The surface that the binder covered on V-type proton ATPase subunit F, from Schizosaccharomyces pombe, spanned several strands and the helices and loops around them. The binder was a 65-residue helical minibinder.

Target sequence: MSSQSYRERTLVSVIGDDDTVTGMLLAGTGQVNENGDKNFFIITQKTTDEQIAEAFDDYTTKRKDIAIVLINQFAAERIRDRIENHVQAFPAVLEIPSKDDPYDPEKDSILRRVRKIIGE

Starting binder: DDEAEKEIKEAVKKLEKLGLKDLAEEAIQEKEIINEVIKDEAAKEFVLEGLVKRFQAIIEEEENQ

Predicted complex (target, then binder):
């Protein structure tokens, strides 16, 4: 069990705006398998919160080959409850800035968890 | 890479002193995954530096209460 799980998770997925996803694809994270399944998801003006949540659930729960989900913090805000309900150690969920929306540690779910442990 | 690993080790020790052992273990696991999965050195450094800064911000906030 433990010695095999790490080898099965080889991909870094990205959920975010076009600039963020494109930058990480250039860094070598992107994959499209033979069925056309992408490990990245681009958010546009037409994208609904439910579509973001479905991509997140796909990468975190349905697929077993993703080690890390990188997600723009603005998108994480749109699906915050889903991110907070993700309690498994893998995949890791990392909230990252976008070009127009700098990272705000007050919004990150990990800081909220720390505050509960320490009593705020 | 030596700098990022050193900074993560320091962050892990501080997180453990703050009673945040689960978070310390997450930091170690995330570092190991990033090193294994991302092959481009520039992208790896970018993500590792982000990880370090994220945990350093948490530590600073808890130490400066």
């Amino acid at each position: 069990m433990s010695s095999q799980s790490y080898r099965e998770r080889t991909l870094v997925s990205v959920i975010g705006d076009d600039d963020t996803v494109t930058g990480m694809l250039l860094a070598g994270t992107g994959q499209v398998n033979e069925n056309g399944d992408k490990n990245f998801f681009i958010i546009t003006q037409k994208t609904t919160d439910e579509q973001i949540a479905e991509a997140f659930d796909d990468y975190t729960t349905k697929r077993k080959d993703i080690a890390i989900v990188l997600i723009n913090q603005f998108a994480a805000e749109r699906i915050r409850d889903r991110i907070e309900n993700h309690v498994q150690a893998f995949p890791a969920v990392l909230e990252i800035p976008s070009k127009d929306d700098p990272y705000d540690p007050e919004k990150d779910s990990i800081l909220r968890r720390v505050r509960k442990i320490i009593g705020e | 890479d030596d700098e990022a690993e050193k900074e993560i080790k320091e962050a892990v020790k501080k997180l453990e002193k703050l009673g945040l052992k689960d978070l310390a273990e997450e930091a170690i696991q995330e570092k190991e995954i990033i090193n294994e999965v991302i092959k481009d050195e520039a992208a790896k450094e970018f993500v590792l530096e982000g990880l370090v800064k994220r945990f350093q911000a948490i530590i600073e906030e808890e130490e400066n209460q």

The structures and binding effects described here may be plausible, but all were computed and none was measured. Swaps always refer to the binder, and each variant was made from, and compared with, the best design so far.

## Variant 1: I34Y/I58L

I34Y/I58L changed isoleucines in the binder's second and third helices. Their contacts were unknown, because the starting design could not be placed reliably on the target. The variant probably came out behind in the prediction and was dropped. Its placement was also uncertain, leaving no contacts to explain the result.

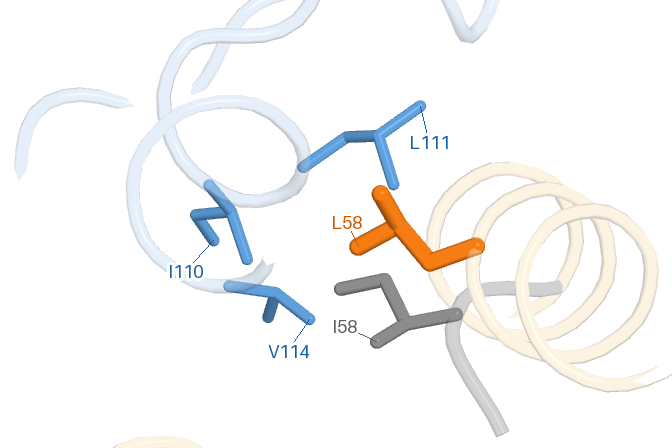
I58L is shown near target I110, L111 and V114, with the old side chain gray, the new one orange and target residues blue. Each close-up shows one of several predicted models, with close polar atoms joined by dashes; the discussion ignores those that don't recur across predictions.

## Variant 2: F46W/G50I

F46W/G50I enlarged two third-helix residues, again with no known partners. The pair came out ahead in the prediction and was kept. The binder now had a defined position, with W46 against target M24, I96 and P97, and I50 against target I96 and P97. The added nonpolar bulk probably covered this patch, and replacing glycine may have steadied the helix, though neither swap was tested alone.

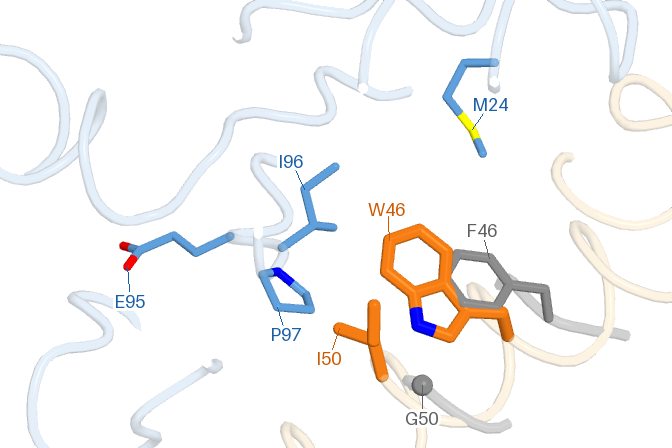
F46W/G50I is shown with target M24, E95, I96 and P97.

## Variant 3: I33L/V37L/E61Y

Before I33L/V37L/E61Y, second-helix I33 touched target A67 and I68, V37 touched target V12, and third-helix E61 formed a salt bridge with target R115. In the prediction this variant came out ahead, and all three swaps were carried forward.

L33 added target F90, L37 added target T10, and Y61 traded the salt bridge for packing on target L111. Elsewhere, binder K53 and E62 gained contacts, while Q29, I34 and W46 lost some. Broader nonpolar coverage may explain the gain, but no single swap can be credited.

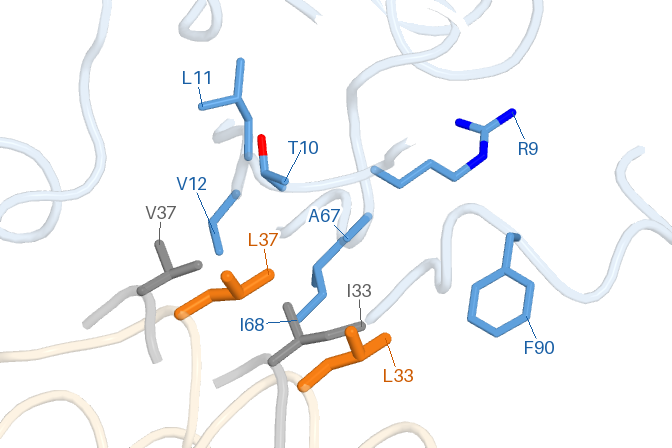
I33L/V37L is shown among target residues including T10, V12, A67, I68 and F90.

## Variant 4: W46F/R54W

W46F/R54W altered two third-helix positions. W46 had rested on target I96 and P97. R54 had hydrogen-bonded to the backbone of target V93, paired with target D108 and leaned on target I110, despite the nearby positive charge of target R113.

The variant came out far behind in the prediction and was discarded. It no longer had a reliable placement. Tryptophan cannot reproduce arginine's salt bridge, which is a plausible cause, although the smaller ring at position 46 may also have mattered.

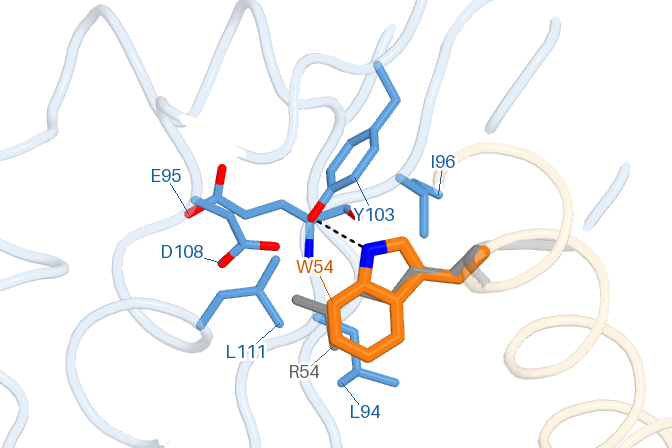
R54W is shown with the old binder overlaid on the new pose, near target L94, Y103, D108 and L111.

## Variant 5: R54V/A57I

R54V/A57I put branched nonpolar residues in place of the same arginine and of A57, which touched target P105 from the next helical turn. This pair came out far behind in the prediction and was not kept. No dependable binding geometry remained. Valine lacks arginine's reach and charge, and isoleucine may have crowded the target's proline.

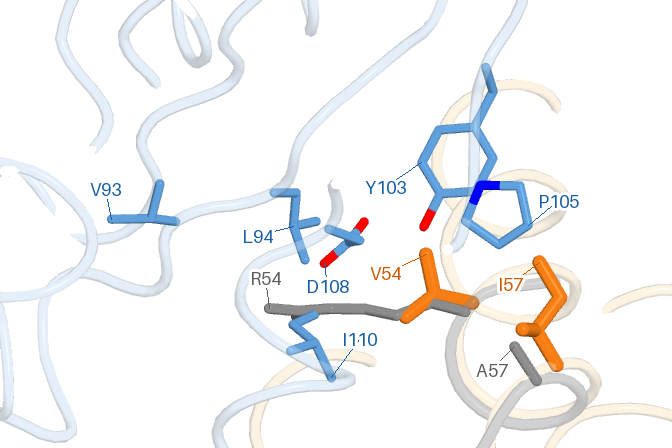
R54V/A57I is shown near target V93, P105, D108 and I110.

## Variant 6: L23M/A43M/R54G/A57F

L23M/A43M/R54G/A57F revisited both positions and added two others. Second-helix L23 lay against target I110 and I117, while third-helix A43 grazed target A27.

The combination came out far behind in the prediction, could not be placed with confidence and was dropped. Every variant lacking R54 had fared this way, suggesting that its polar contacts anchored the binder. Each carried other swaps, however, and two also enlarged A57.

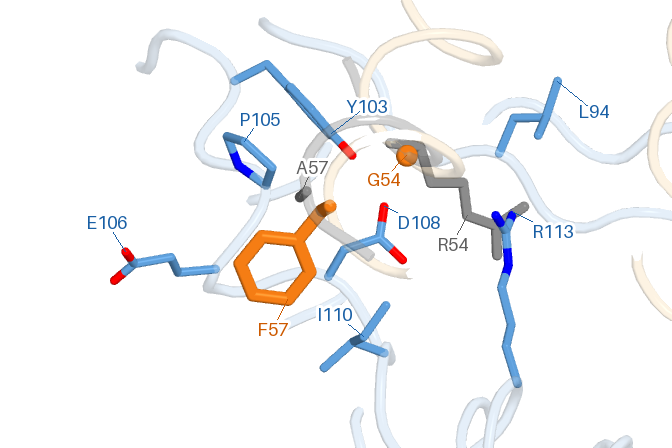
R54G/A57F is shown near target P105, D108, I110 and R113.

## Variant 7: V12A

V12A shortened a residue in the binder's first helix that had no lasting contact with the target. It came out ahead in the prediction and joined the best design so far. A12 made no steady contact either, so the interface did not explain the gain. Alanine favors helices more than valine does and may have helped the binder's own fold.

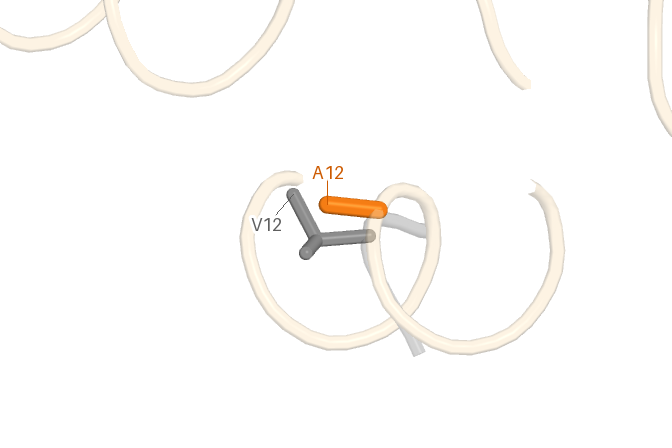
V12A is shown with no target residue close enough to draw.

## Variant 8: N64S

N64S changed a residue at the end of the third helix with no regular target partner. The variant came out about level in the prediction, so N64 stayed. S64 was likewise unengaged, although binder E62 gained target V114 and binder V47 lost target L70. Either small polar residue probably suited this position.

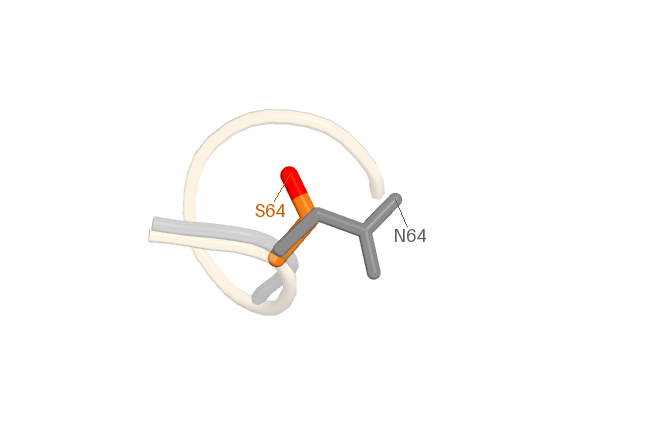
N64S is shown without target residues, none being near enough.

## Variant 9: E26S/Y61E

E26S/Y61E replaced second-helix E26, which formed a salt bridge with target R113, and Y61, which by then touched target L111, V114, R115 and I118. The pair came out roughly even in the prediction and was not adopted.

S26 had no steady partner, while E61 touched target L111 and R115 and regained its salt bridge with the latter. Binder I34 also reached target L94. These gains may have offset the lost charge pair and aromatic packing.

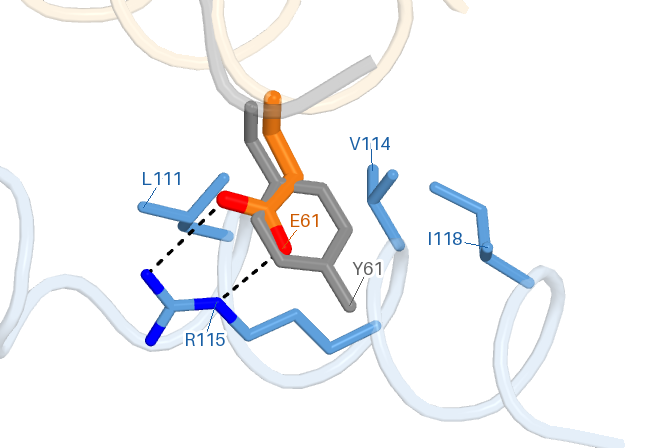
Y61E is shown with target L111, V114, R115 and I118.

## Variant 10: Q29F/Y61I

Q29F/Y61I changed the same tyrosine along with second-helix Q29, which lay on target F90. In the prediction it came out neither clearly ahead nor behind, leaving the best design so far unchanged.

F29 covered target A89 and F90, whereas I61 kept only target L111, and several other contacts shifted. Gains and losses may have cancelled, or position 61 may simply have been tolerant.

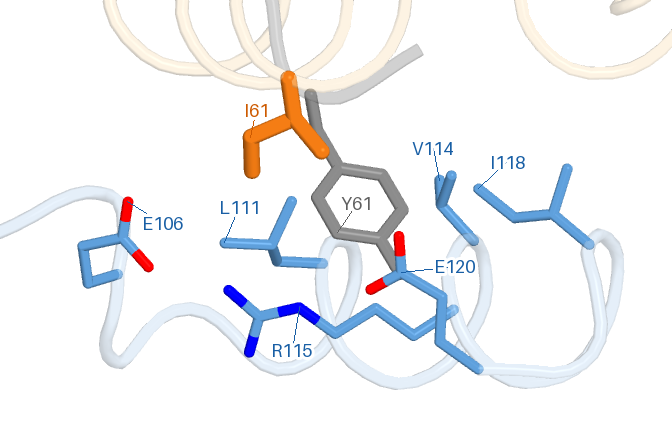
Y61I is shown near target L111, V114, R115 and I118.

## Variant 11: E5N/L23I

In E5N/L23I, first-helix E5 had no stable target contact, and L23 at this stage touched only target I110. The variant came out ahead in the prediction, and both swaps were kept.

N5 remained unengaged, but I23 met target V114 as well as I110. Binder L20 also gained target V114 and binder I34 gained target L94, while binder V47 lost target L70. Isoleucine's branching may have fitted the target helix better, though E5N could have contributed.

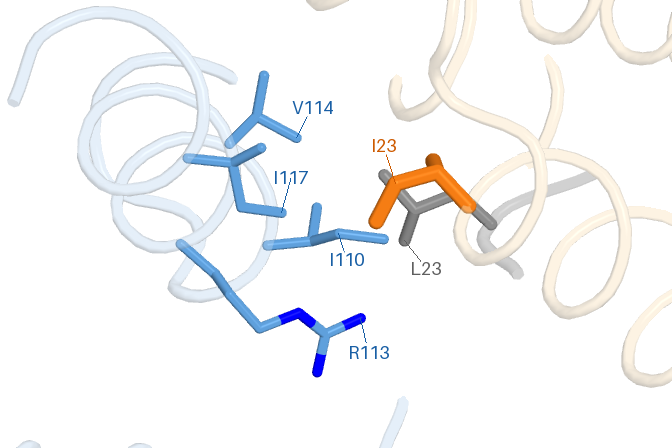
L23I is shown with target I110, R113, V114 and I117.

## Variant 12: D40N

D40N removed the charge from a binder loop residue resting on target A27. It came out behind in the prediction, so D40 stayed. N40 still touched that alanine, and mixed changes elsewhere offered no clear explanation. Aspartate often stabilizes the start of a helix, and may have done so here.

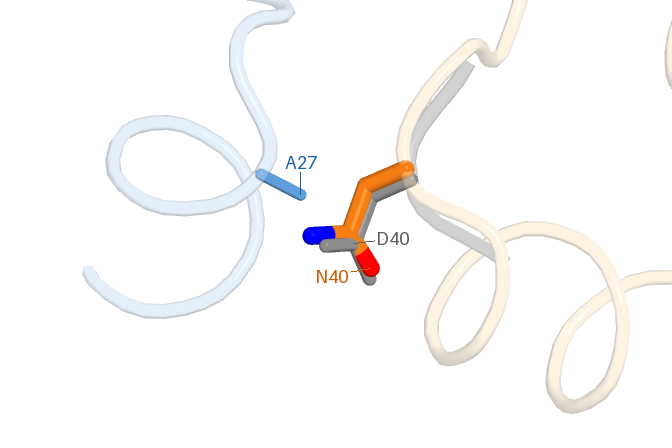
D40N is shown beside target A27.

## Variant 13: Q29H/I59V

Q29H/I59V replaced the glutamine lying on target F90 and a third-helix isoleucine without a steady target partner. The pair came out slightly ahead in the prediction and was carried forward.

H29 kept target F90 and added a hydrogen bond to the backbone of target A89. V59 stayed unengaged, and binder L20, E30 and L37 lost some packing. That bond, which phenylalanine's ring could not offer, may account for the small gain, though the swaps were not separated.

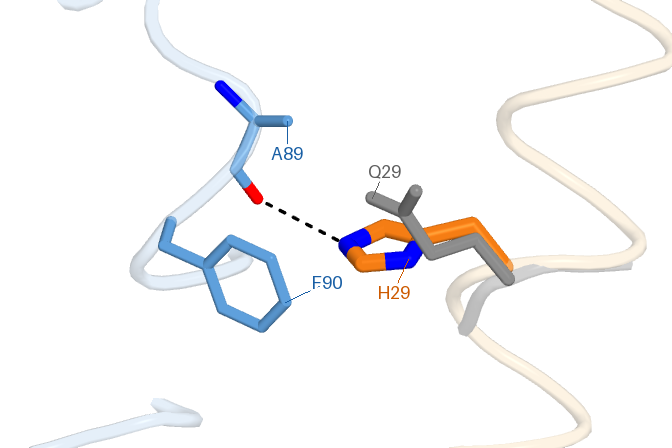
Q29H is shown with target A89 and F90.

## Variant 14: K9E/K17A/A43V/I58P

K9E/K17A/A43V/I58P changed two first-helix lysines with no lasting target contacts, plus two third-helix residues. A43 brushed target M24 and A27, and I58 sat on target I110, L111 and V114. Together the swaps came out ahead in the prediction and were kept.

V43 settled more fully onto target M24 and A27, P58 kept only target V114, and E9 and A17 remained unengaged. Binder L20 gained target V114 and I117, and W46 regained target M24, while binder I23 lost target I110 and A57 lost target P105. Valine may have filled a gap, and proline, which usually disrupts helices, may have shifted this one. Their separate effects, and those of the lysine swaps, were unknown.

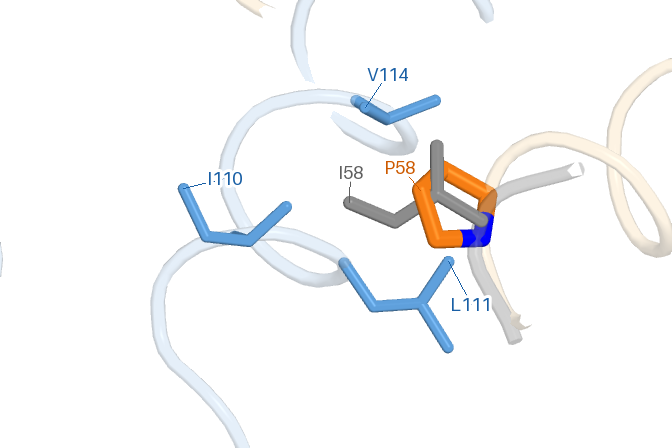
I58P is shown with target I110, L111 and V114.

## What the predictions favored

Variant 14 was the best design overall. It came out far ahead of the start in the prediction, with a confidently modelled interface.

Final binder: DDEANKEIEEAAKKLEALGLKDIAEEAIHEKELINELIKDEAVKEWVLEILVKRFQAPVEYEENQ

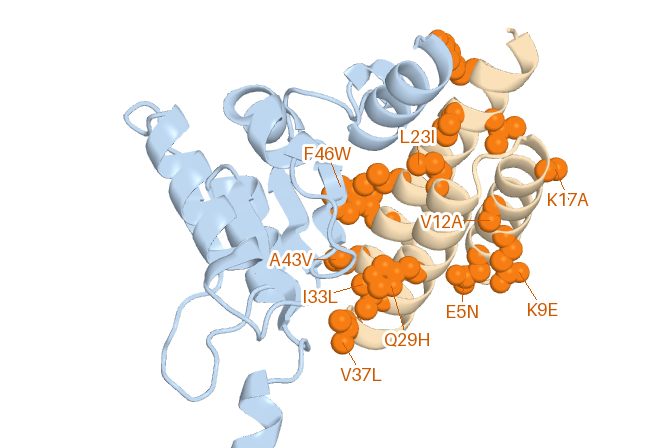
The whole final complex is shown with the target pale blue, the binder pale orange and side chains that differ from the start as orange spheres.

The predictions favored broad nonpolar coverage around a polar anchor. That anchor appeared to be binder R54, which paired with target D108 and hydrogen-bonded to target S109 and the V93 backbone. Bulky W46 and I50 covered target I96 and P97, with V43 on target M24 and A27. Binder leucines 33 and 37 lay around target I68, while L20 and I23 met target V114. At binder position 29, a ring able to hydrogen-bond appeared mildly useful, and position 61 tolerated varied chemistry. Most of these preferences were inferred from combined swaps.

The predictions argued against replacing binder R54 or neutralizing D40 to asparagine and, less certainly, against enlarging A57 or shrinking W46.